The target is the ParE toxin of the parDE type II toxin-antitoxin system: MYQIFTANPKTEKILRKNIEFKQEIKNKLDKLKENPYKANNAHTLHGELKGKWTCWLGANIRAIYTINEKEKLIIIEAVGTHKIY

The starting nanobody, numbered sequentially along its chain: QVQLVESGGGLVQAGGSLRLSCAASGSSFSRRAFGWYRQAPGKQRELVAAITSKDRIYYADSVKGRFTISRGNAKNTVYLQMNSLSVEDTAVYYCAAGNPSGGSGGSVSFGMAYWGQGTQVTVSS

Predicted structure:
Amino acid sequence: MYQIFTANPKTEKILRKNIEFKQEIKNKLDKLKENPYKANNAHTLHGELKGKWTCWLGANIRAIYTINEKEKLIIIEAVGTHKIY
Amino acid sequence: QVQLVESGGGLVQAGGSLRLSCAASGSSFSRRAFGWYRQAPGKQRELVAAITSKDRIYYADSVKGRFTISRGNAKNTVYLQMNSLSVEDTAVYYCAAGNPSGGSGGSVSFGMAYWGQGTQVTVSS
């Protein structure tokens, strides 16, 4: 099972706020920790974000993240609406 | 609850080394993840290195091979050894701690709950 970190305090604040009020987002994060390659419609990004992943966390909310497979870590770099791309 | 106090920052010449310390007060040190973040002028705070409660370690690509995170459970202290410093490493460095894993109260172990006030690192050419 992977462990999640956030890359910056802005992303942390957004995640913490959303989890506090929406059980769906917590459940999606738990599924992401089980399989960051397939859970929540996960797929890779292209262009300037090449090498990064995105997935859905719930209603209009998505995450951009990287995966460190050796250490089983997920680094979430942004959370929000489509504007985070 | 935990309080975090960073020390060891200062002015150093390019190519030099510094060792940052983060003293953590409070309970459950060994069950927490810790991270070092940095914030350069005009940039947002970003993760530099992290160590989990099971001693799994992450480094950002920009510091990999030059920085080493460690912790001393007996001293409740987290360290960041920074070698081969360059002007691009100039920033305020923050220690952060997560909630304890497996603790009561339903704490989520992702992300960081507690932050220090930061210590300035300045690298001159």

All structures and binding outcomes here are computed predictions, not laboratory measurements.

Problem: True or false: the R56Y, Y58F variant is predicted to outperform the starting design.

Solution: False, it is predicted to underperform, so the start remains the working design. Binder CDR2 loses a positive charge and a hydroxyl at nearby positions, but neither design docks reliably enough to show whether that matters.

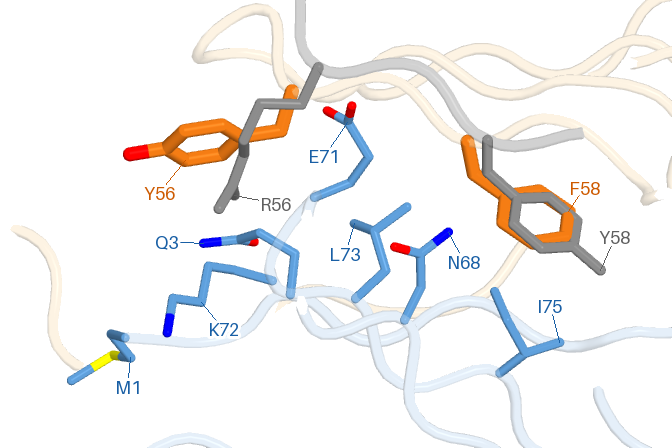
R56Y and Y58F near target Glu71 and Ile75, with old side chains gray, new ones orange and target residues blue. Here and below, any dashes link polar atoms that lie close in one sampled model; the discussion ignores those that don't recur across predictions.

Problem: Relative to the working design, is the M112Y, A113R variant predicted to be a tighter or a looser binder?

Solution: Looser, as modelled, and it is dropped. Binder CDR3 gains an aromatic ring and a positive charge, yet still has no dependable contacts to interpret.

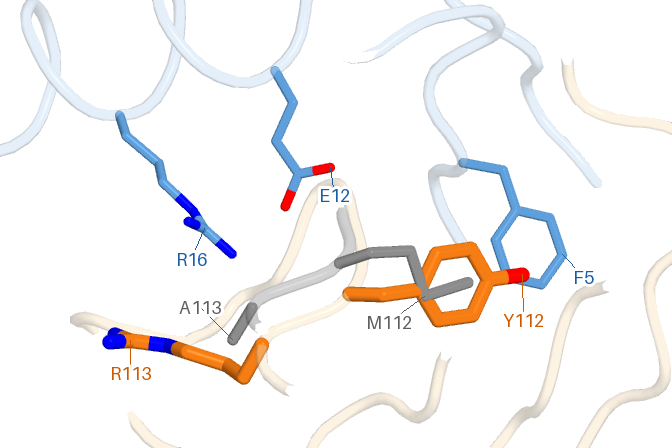
M112Y and A113R near target Phe5, Glu12 and Arg16.

Problem: Briefly: what do A50Y and I57R do to computed binding?

Solution: They are predicted to impair it and are discarded. Both enlarge binder CDR2 side chains, but the complex remains too uncertain to blame crowding.

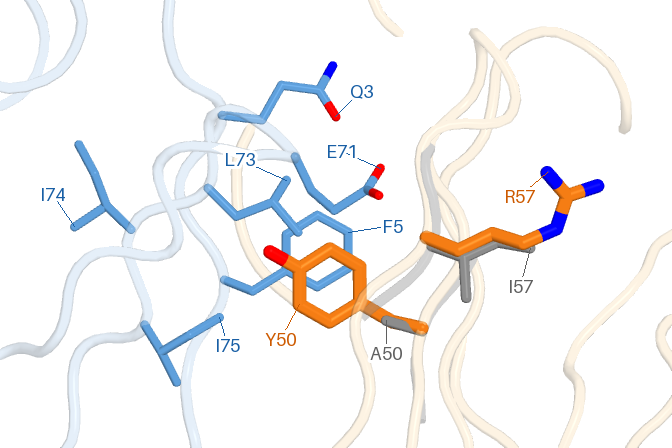
A50Y and I57R near target Phe5 and Glu71.

Problem: Is the T52S, I57L variant expected to bind less well than the working design?

Solution: No, comparable binding is predicted. These conservative CDR2 changes preserve a hydroxyl and a hydrophobic side chain, and the binder's placement stays unresolved. Neither is kept.

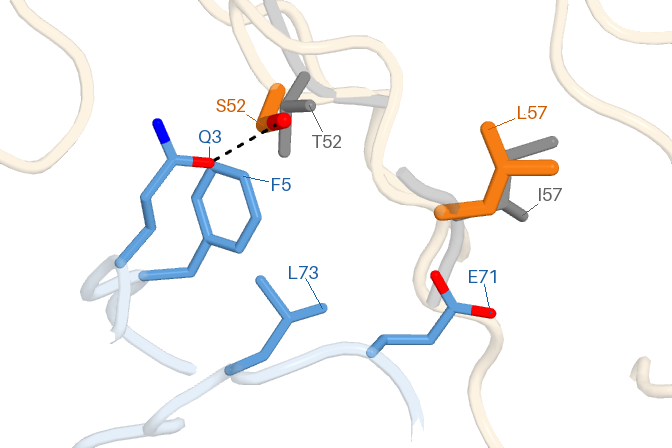
T52S and I57L near target Gln3, Phe5 and Glu71.

Problem: As modelled, does the R56D, F110W variant bind the target more tightly than the working design?

Solution: No; predicted binding is weaker, and it is set aside. The binder reverses a CDR2 charge and enlarges a CDR3 ring, with no trustworthy structure to explain the loss.

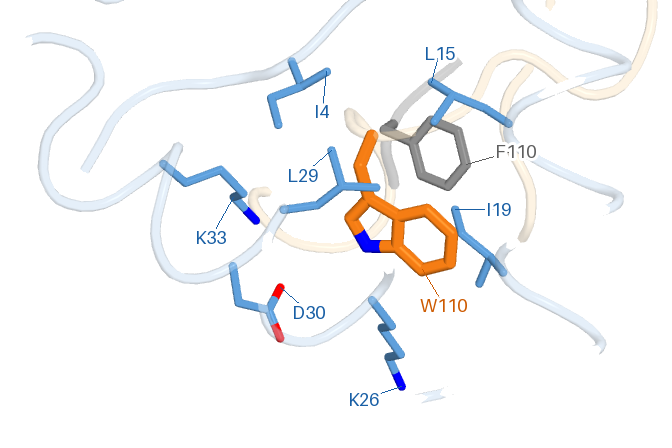
F110W near target Ile4, Leu15 and Ile19.

Problem: True or false: the K54D, I57T variant would outperform the working design.

Solution: True, in the prediction, and both changes carry forward. The binder now settles into a definite position. Its Thr57 makes a backbone hydrogen bond to target Glu71, while its Asp54 has no lasting contact. Either change might help by shaping CDR2.

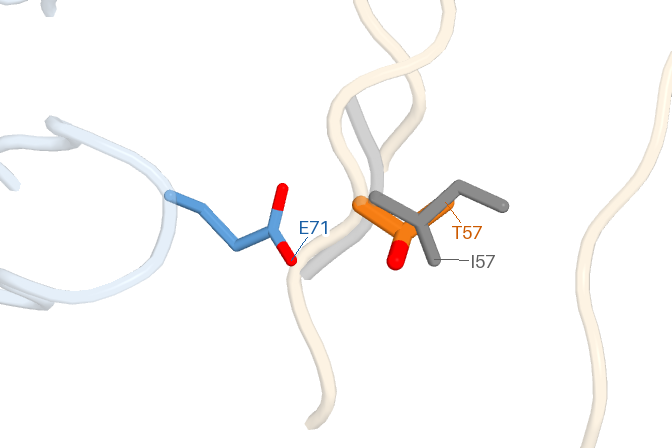
I57T beside target Glu71.

Problem: Is the R56K, G111T variant predicted to be a tighter or a looser binder than the working design?

Solution: Looser, by prediction, and it is dropped. Binder Arg56 had hydrogen-bonded to the backbone of target Glu71 and Lys72, while binder Gly111 only grazed the surface. Reliable docking now disappears. Lysine may not reproduce arginine's spread of hydrogen bonds, though the threonine could also contribute.

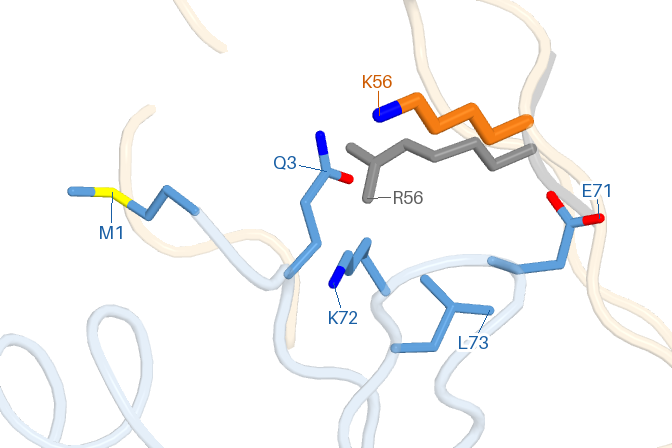
R56K near target Glu71 and Lys72.

Problem: Briefly: how do G106K and V108L affect modelled binding?

Solution: They improve predicted binding, and both are kept. In binder CDR3, Val108 only brushed target Lys33, whereas the longer Leu108 rests against Lys26 in a target helix. Binder Tyr37 also gains contact with target Pro9. Binder position 106 makes no steady contact either way, so leucine's reach is a plausible but unproven cause.

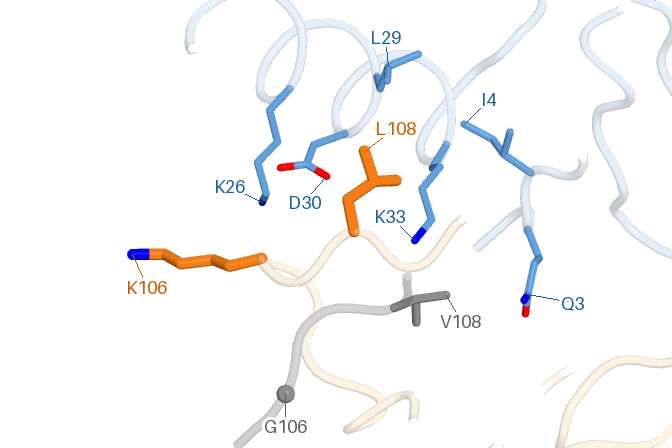
G106K and V108L near target Lys26 and Lys33.

Problem: Is the M112I variant expected to bind less well than the working design?

Solution: Yes, weaker binding is predicted, so methionine stays. Binder Ile112 retains the backbone hydrogen bond to target Glu12 but loses methionine's contact with target Phe5, perhaps because it is shorter. Binder Tyr37 also leaves target Pro9, although binder Leu47 meets target Ile75.

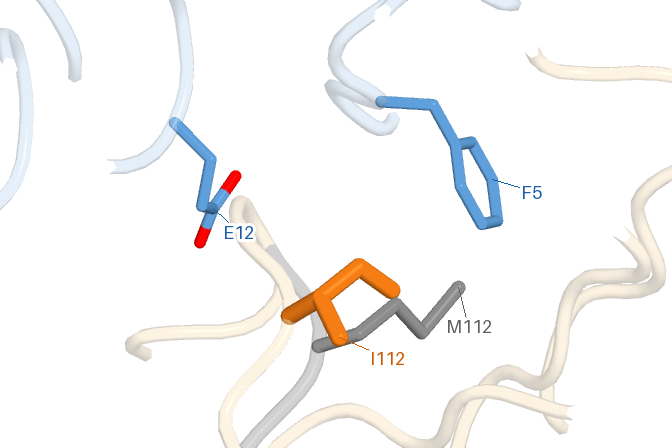
M112I near target Phe5 and Glu12.

Problem: Is the G111E, M112I variant predicted to bind more tightly than the working design?

Solution: No; computed binding is weaker, and neither change is kept. Binder Glu111 only skims target Glu12. Binder Ile112 adds a backbone hydrogen bond to target Arg16, but target Phe5 loses contact with binder positions 33 and 112. Uncovering that ring may outweigh the gains.

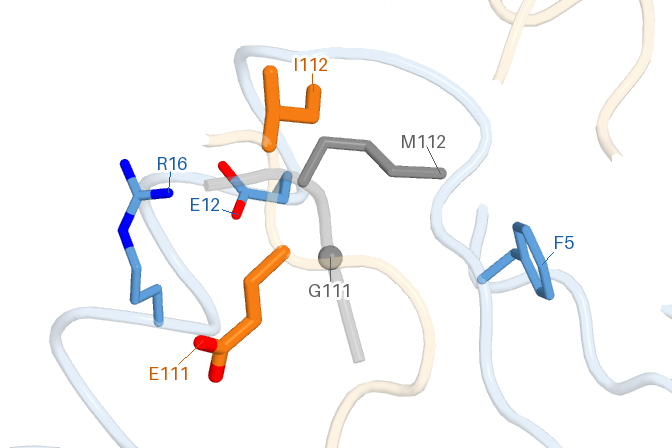
G111E and M112I near target Phe5, Glu12 and Arg16.

Problem: True or false: the R56I, S109G variant would outperform the working design.

Solution: False, it is predicted to fall far short and is discarded. Docking becomes uncertain. Isoleucine's side chain cannot donate the hydrogen bonds that binder Arg56 gave the target backbone. Binder Ser109 hardly touched the target, though glycine there might loosen CDR3.

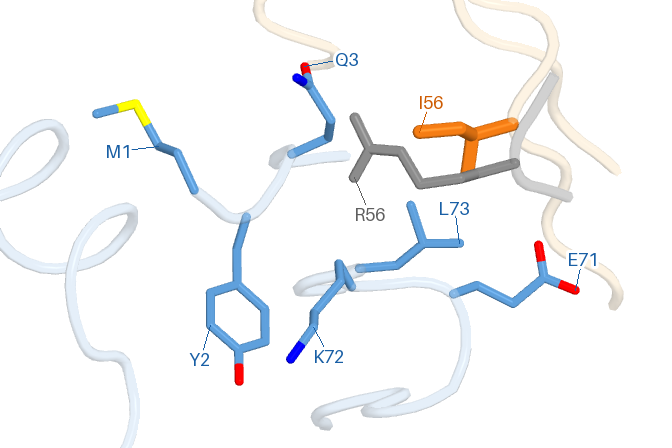
R56I near target Glu71, Lys72 and Leu73.

Problem: Relative to the working design, is the R56W variant predicted to be tighter or looser?

Solution: Far looser, as modelled, so arginine stays. Binder Arg56 lay against target Glu71 and Leu73 while bonding to the backbone of target Glu71 and Lys72. Replacing it alone leaves no convincing complex, suggesting that bulk cannot substitute for its flexible reach and hydrogen-bond donors.

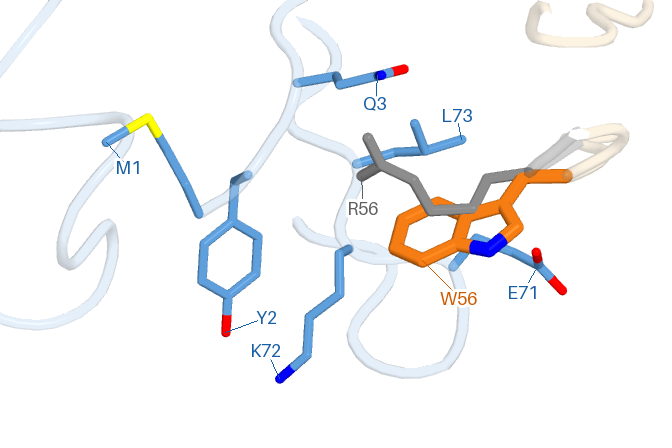
R56W near target Glu71, Lys72 and Leu73.

Problem: Briefly: G98Y with G111E, and computed binding?

Solution: Predicted binding improves greatly, and both carry forward. Binder Tyr98 meets Phe5 on a target strand, where glycine made no steady contact. Binder Glu111 leans on target Arg16, despite the like charge of target Glu12 nearby. Binder Met112 shifts from target Phe5 to Pro9, losing its backbone hydrogen bond, and binder Leu108 reaches target Ile19. Filling space left by the glycines probably helps, but neither change earns sole credit.

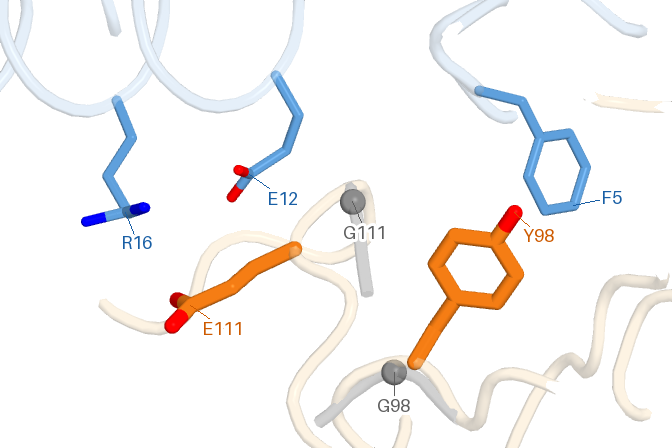
G98Y and G111E near target Phe5, Glu12 and Arg16.

Problem: Is the Y98S, E111G variant expected to bind less well than the working design?

Solution: Yes, much weaker binding is predicted, and it is dropped. Binder Ser98 loses target Phe5, and binder Gly111 merely grazes target Arg16. Binder Met112 returns to target Phe5, apparently without making up for the lost packing.

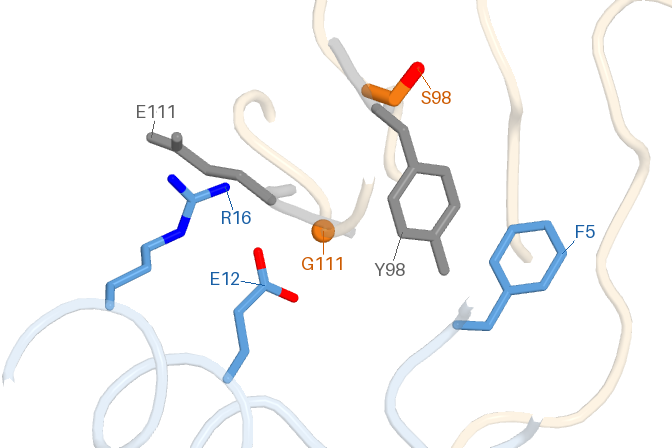
Y98S and E111G near target Phe5, Glu12 and Arg16.

Problem: As modelled, does the Y58H, G105A variant bind more tightly than the working design?

Solution: No, predicted binding is essentially unchanged, and neither change is adopted. Binder His58 sits against target Ile75 as tyrosine did, so either ring seems adequate. Binder position 105 still only brushes target Lys26.

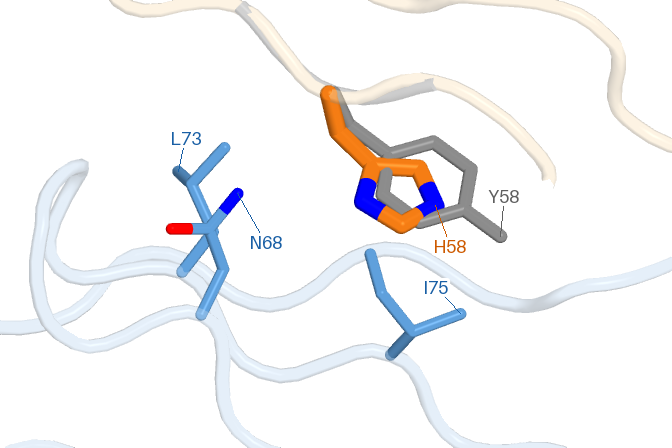
Y58H near target Asn68, Leu73 and Ile75.

Problem: True or false: the S107R, E111L variant would outperform the working design.

Solution: False, it is predicted to underperform and is discarded. Binder Arg107 gains a salt bridge to target Asp30, and binder Leu111 touches target Glu12 and Arg16 without charge repulsion. However, binder Arg56, Leu108 and Phe110 lose interactions with target Gln3, Arg16 and Glu12, respectively, which may cost more.

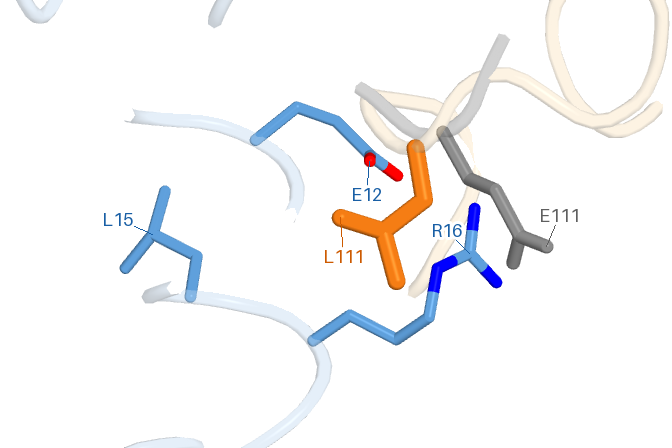
E111L near target Glu12, Leu15 and Arg16.

Problem: Relative to the present working design, is the M112I variant predicted to be tighter or looser?

Solution: Tighter, by prediction, and it is kept. Binder Ile112 gives up target Pro9 but stays against target Glu12 and restores the backbone hydrogen bond to it. Binder Phe110 adds contact with target Arg16. The same change hurt earlier, possibly because methionine was needed on target Phe5, which binder Tyr98 now covers.

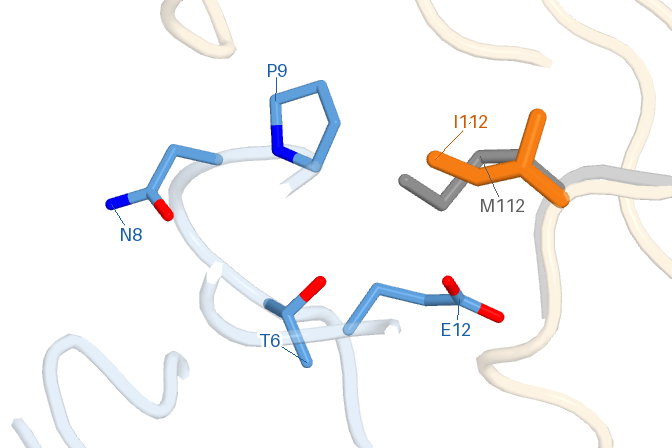
M112I near target Pro9 and Glu12.

Problem: Briefly: F110H and modelled binding?

Solution: It sharply impairs predicted binding, so phenylalanine stays. Binder Phe110 nestled among target Ile4, Thr6, Glu12, Leu15, Arg16 and Ile19, whereas histidine retains only Ile4. The smaller, more polar ring seems ill suited to this largely hydrophobic site between strand and helix. A new salt bridge from binder Glu111 to target Arg16 does not compensate.

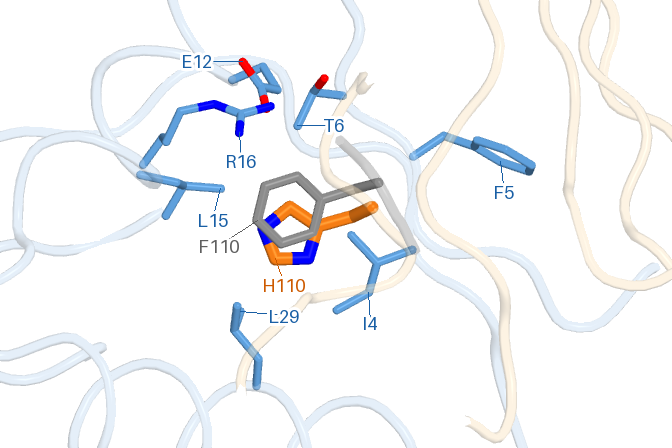
F110H near target Ile4, Leu15 and Arg16.

Problem: Is the A50I, L108E variant expected to bind less well than the working design?

Solution: Yes, weaker binding is predicted, and it is dropped. Binder position 50 touches target Phe5 either way. Binder Glu108 trades leucine's packing against target Arg16, Ile19 and Lys26 for salt bridges to target Lys26 and Lys33, close to the target's negative Asp30. Binder Phe110 also loses some contacts. Lost packing and repulsion may be responsible, though the two changes are not separated.

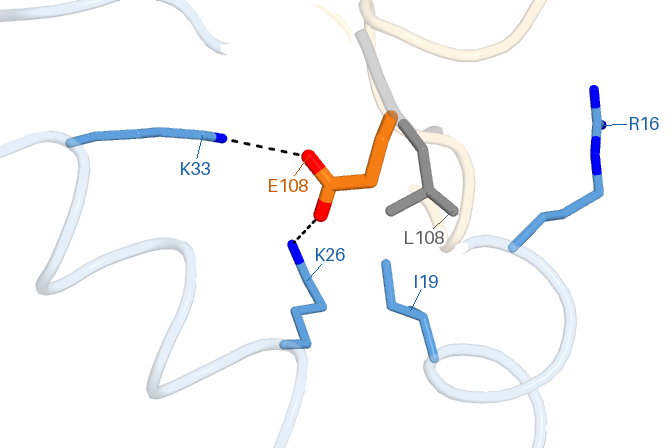
L108E near target Ile19, Lys26 and Lys33.

The best design combines K54D, I57T, G98Y, G106K, V108L, G111E and M112I, and is predicted to bind far better than the start, through a confidently modelled interface: QVQLVESGGGLVQAGGSLRLSCAASGSSFSRRAFGWYRQAPGKQRELVAAITSDDRTYYADSVKGRFTISRGNAKNTVYLQMNSLSVEDTAVYYCAAYNPSGGSGKSLSFEIAYWGQGTQVTVSS

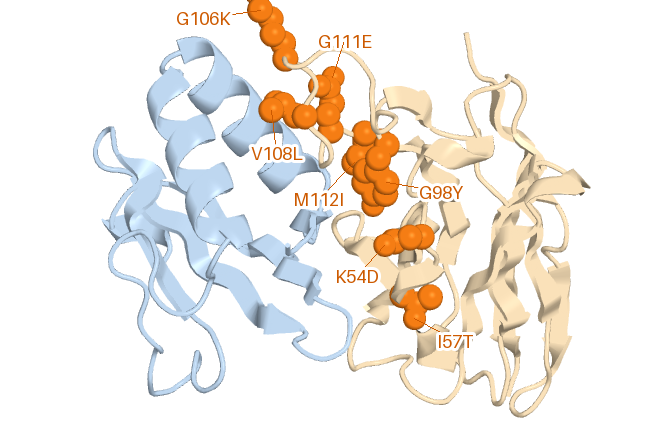
The final complex, with the target pale blue, the binder pale orange and side chains differing from the start as orange spheres.

The predictions favor a binder that holds the target's strands with CDR2 and reaches its helices with CDR3. In CDR2, they favor Arg56 for hydrogen bonds to target Gln3 and the backbone of target Glu71 and Lys72, supported by the backbone of binder Thr57 and a ring at binder position 58 against target Ile75.

In CDR3, they favor aromatic Tyr98 on target Phe5, Phe110 between strand and helix, and hydrophobic Leu108 by target Ile19. Binder Glu111 fits against target Arg16, and binder Ile112 suits target Glu12 once Phe5 is otherwise covered. Binder framework residues Tyr37, Arg45 and Trp115 gather around target Pro9.

The predictions argue against replacing binder Arg56, putting histidine at binder position 110, uncovering target Phe5, or trading hydrophobic packing for salt bridges.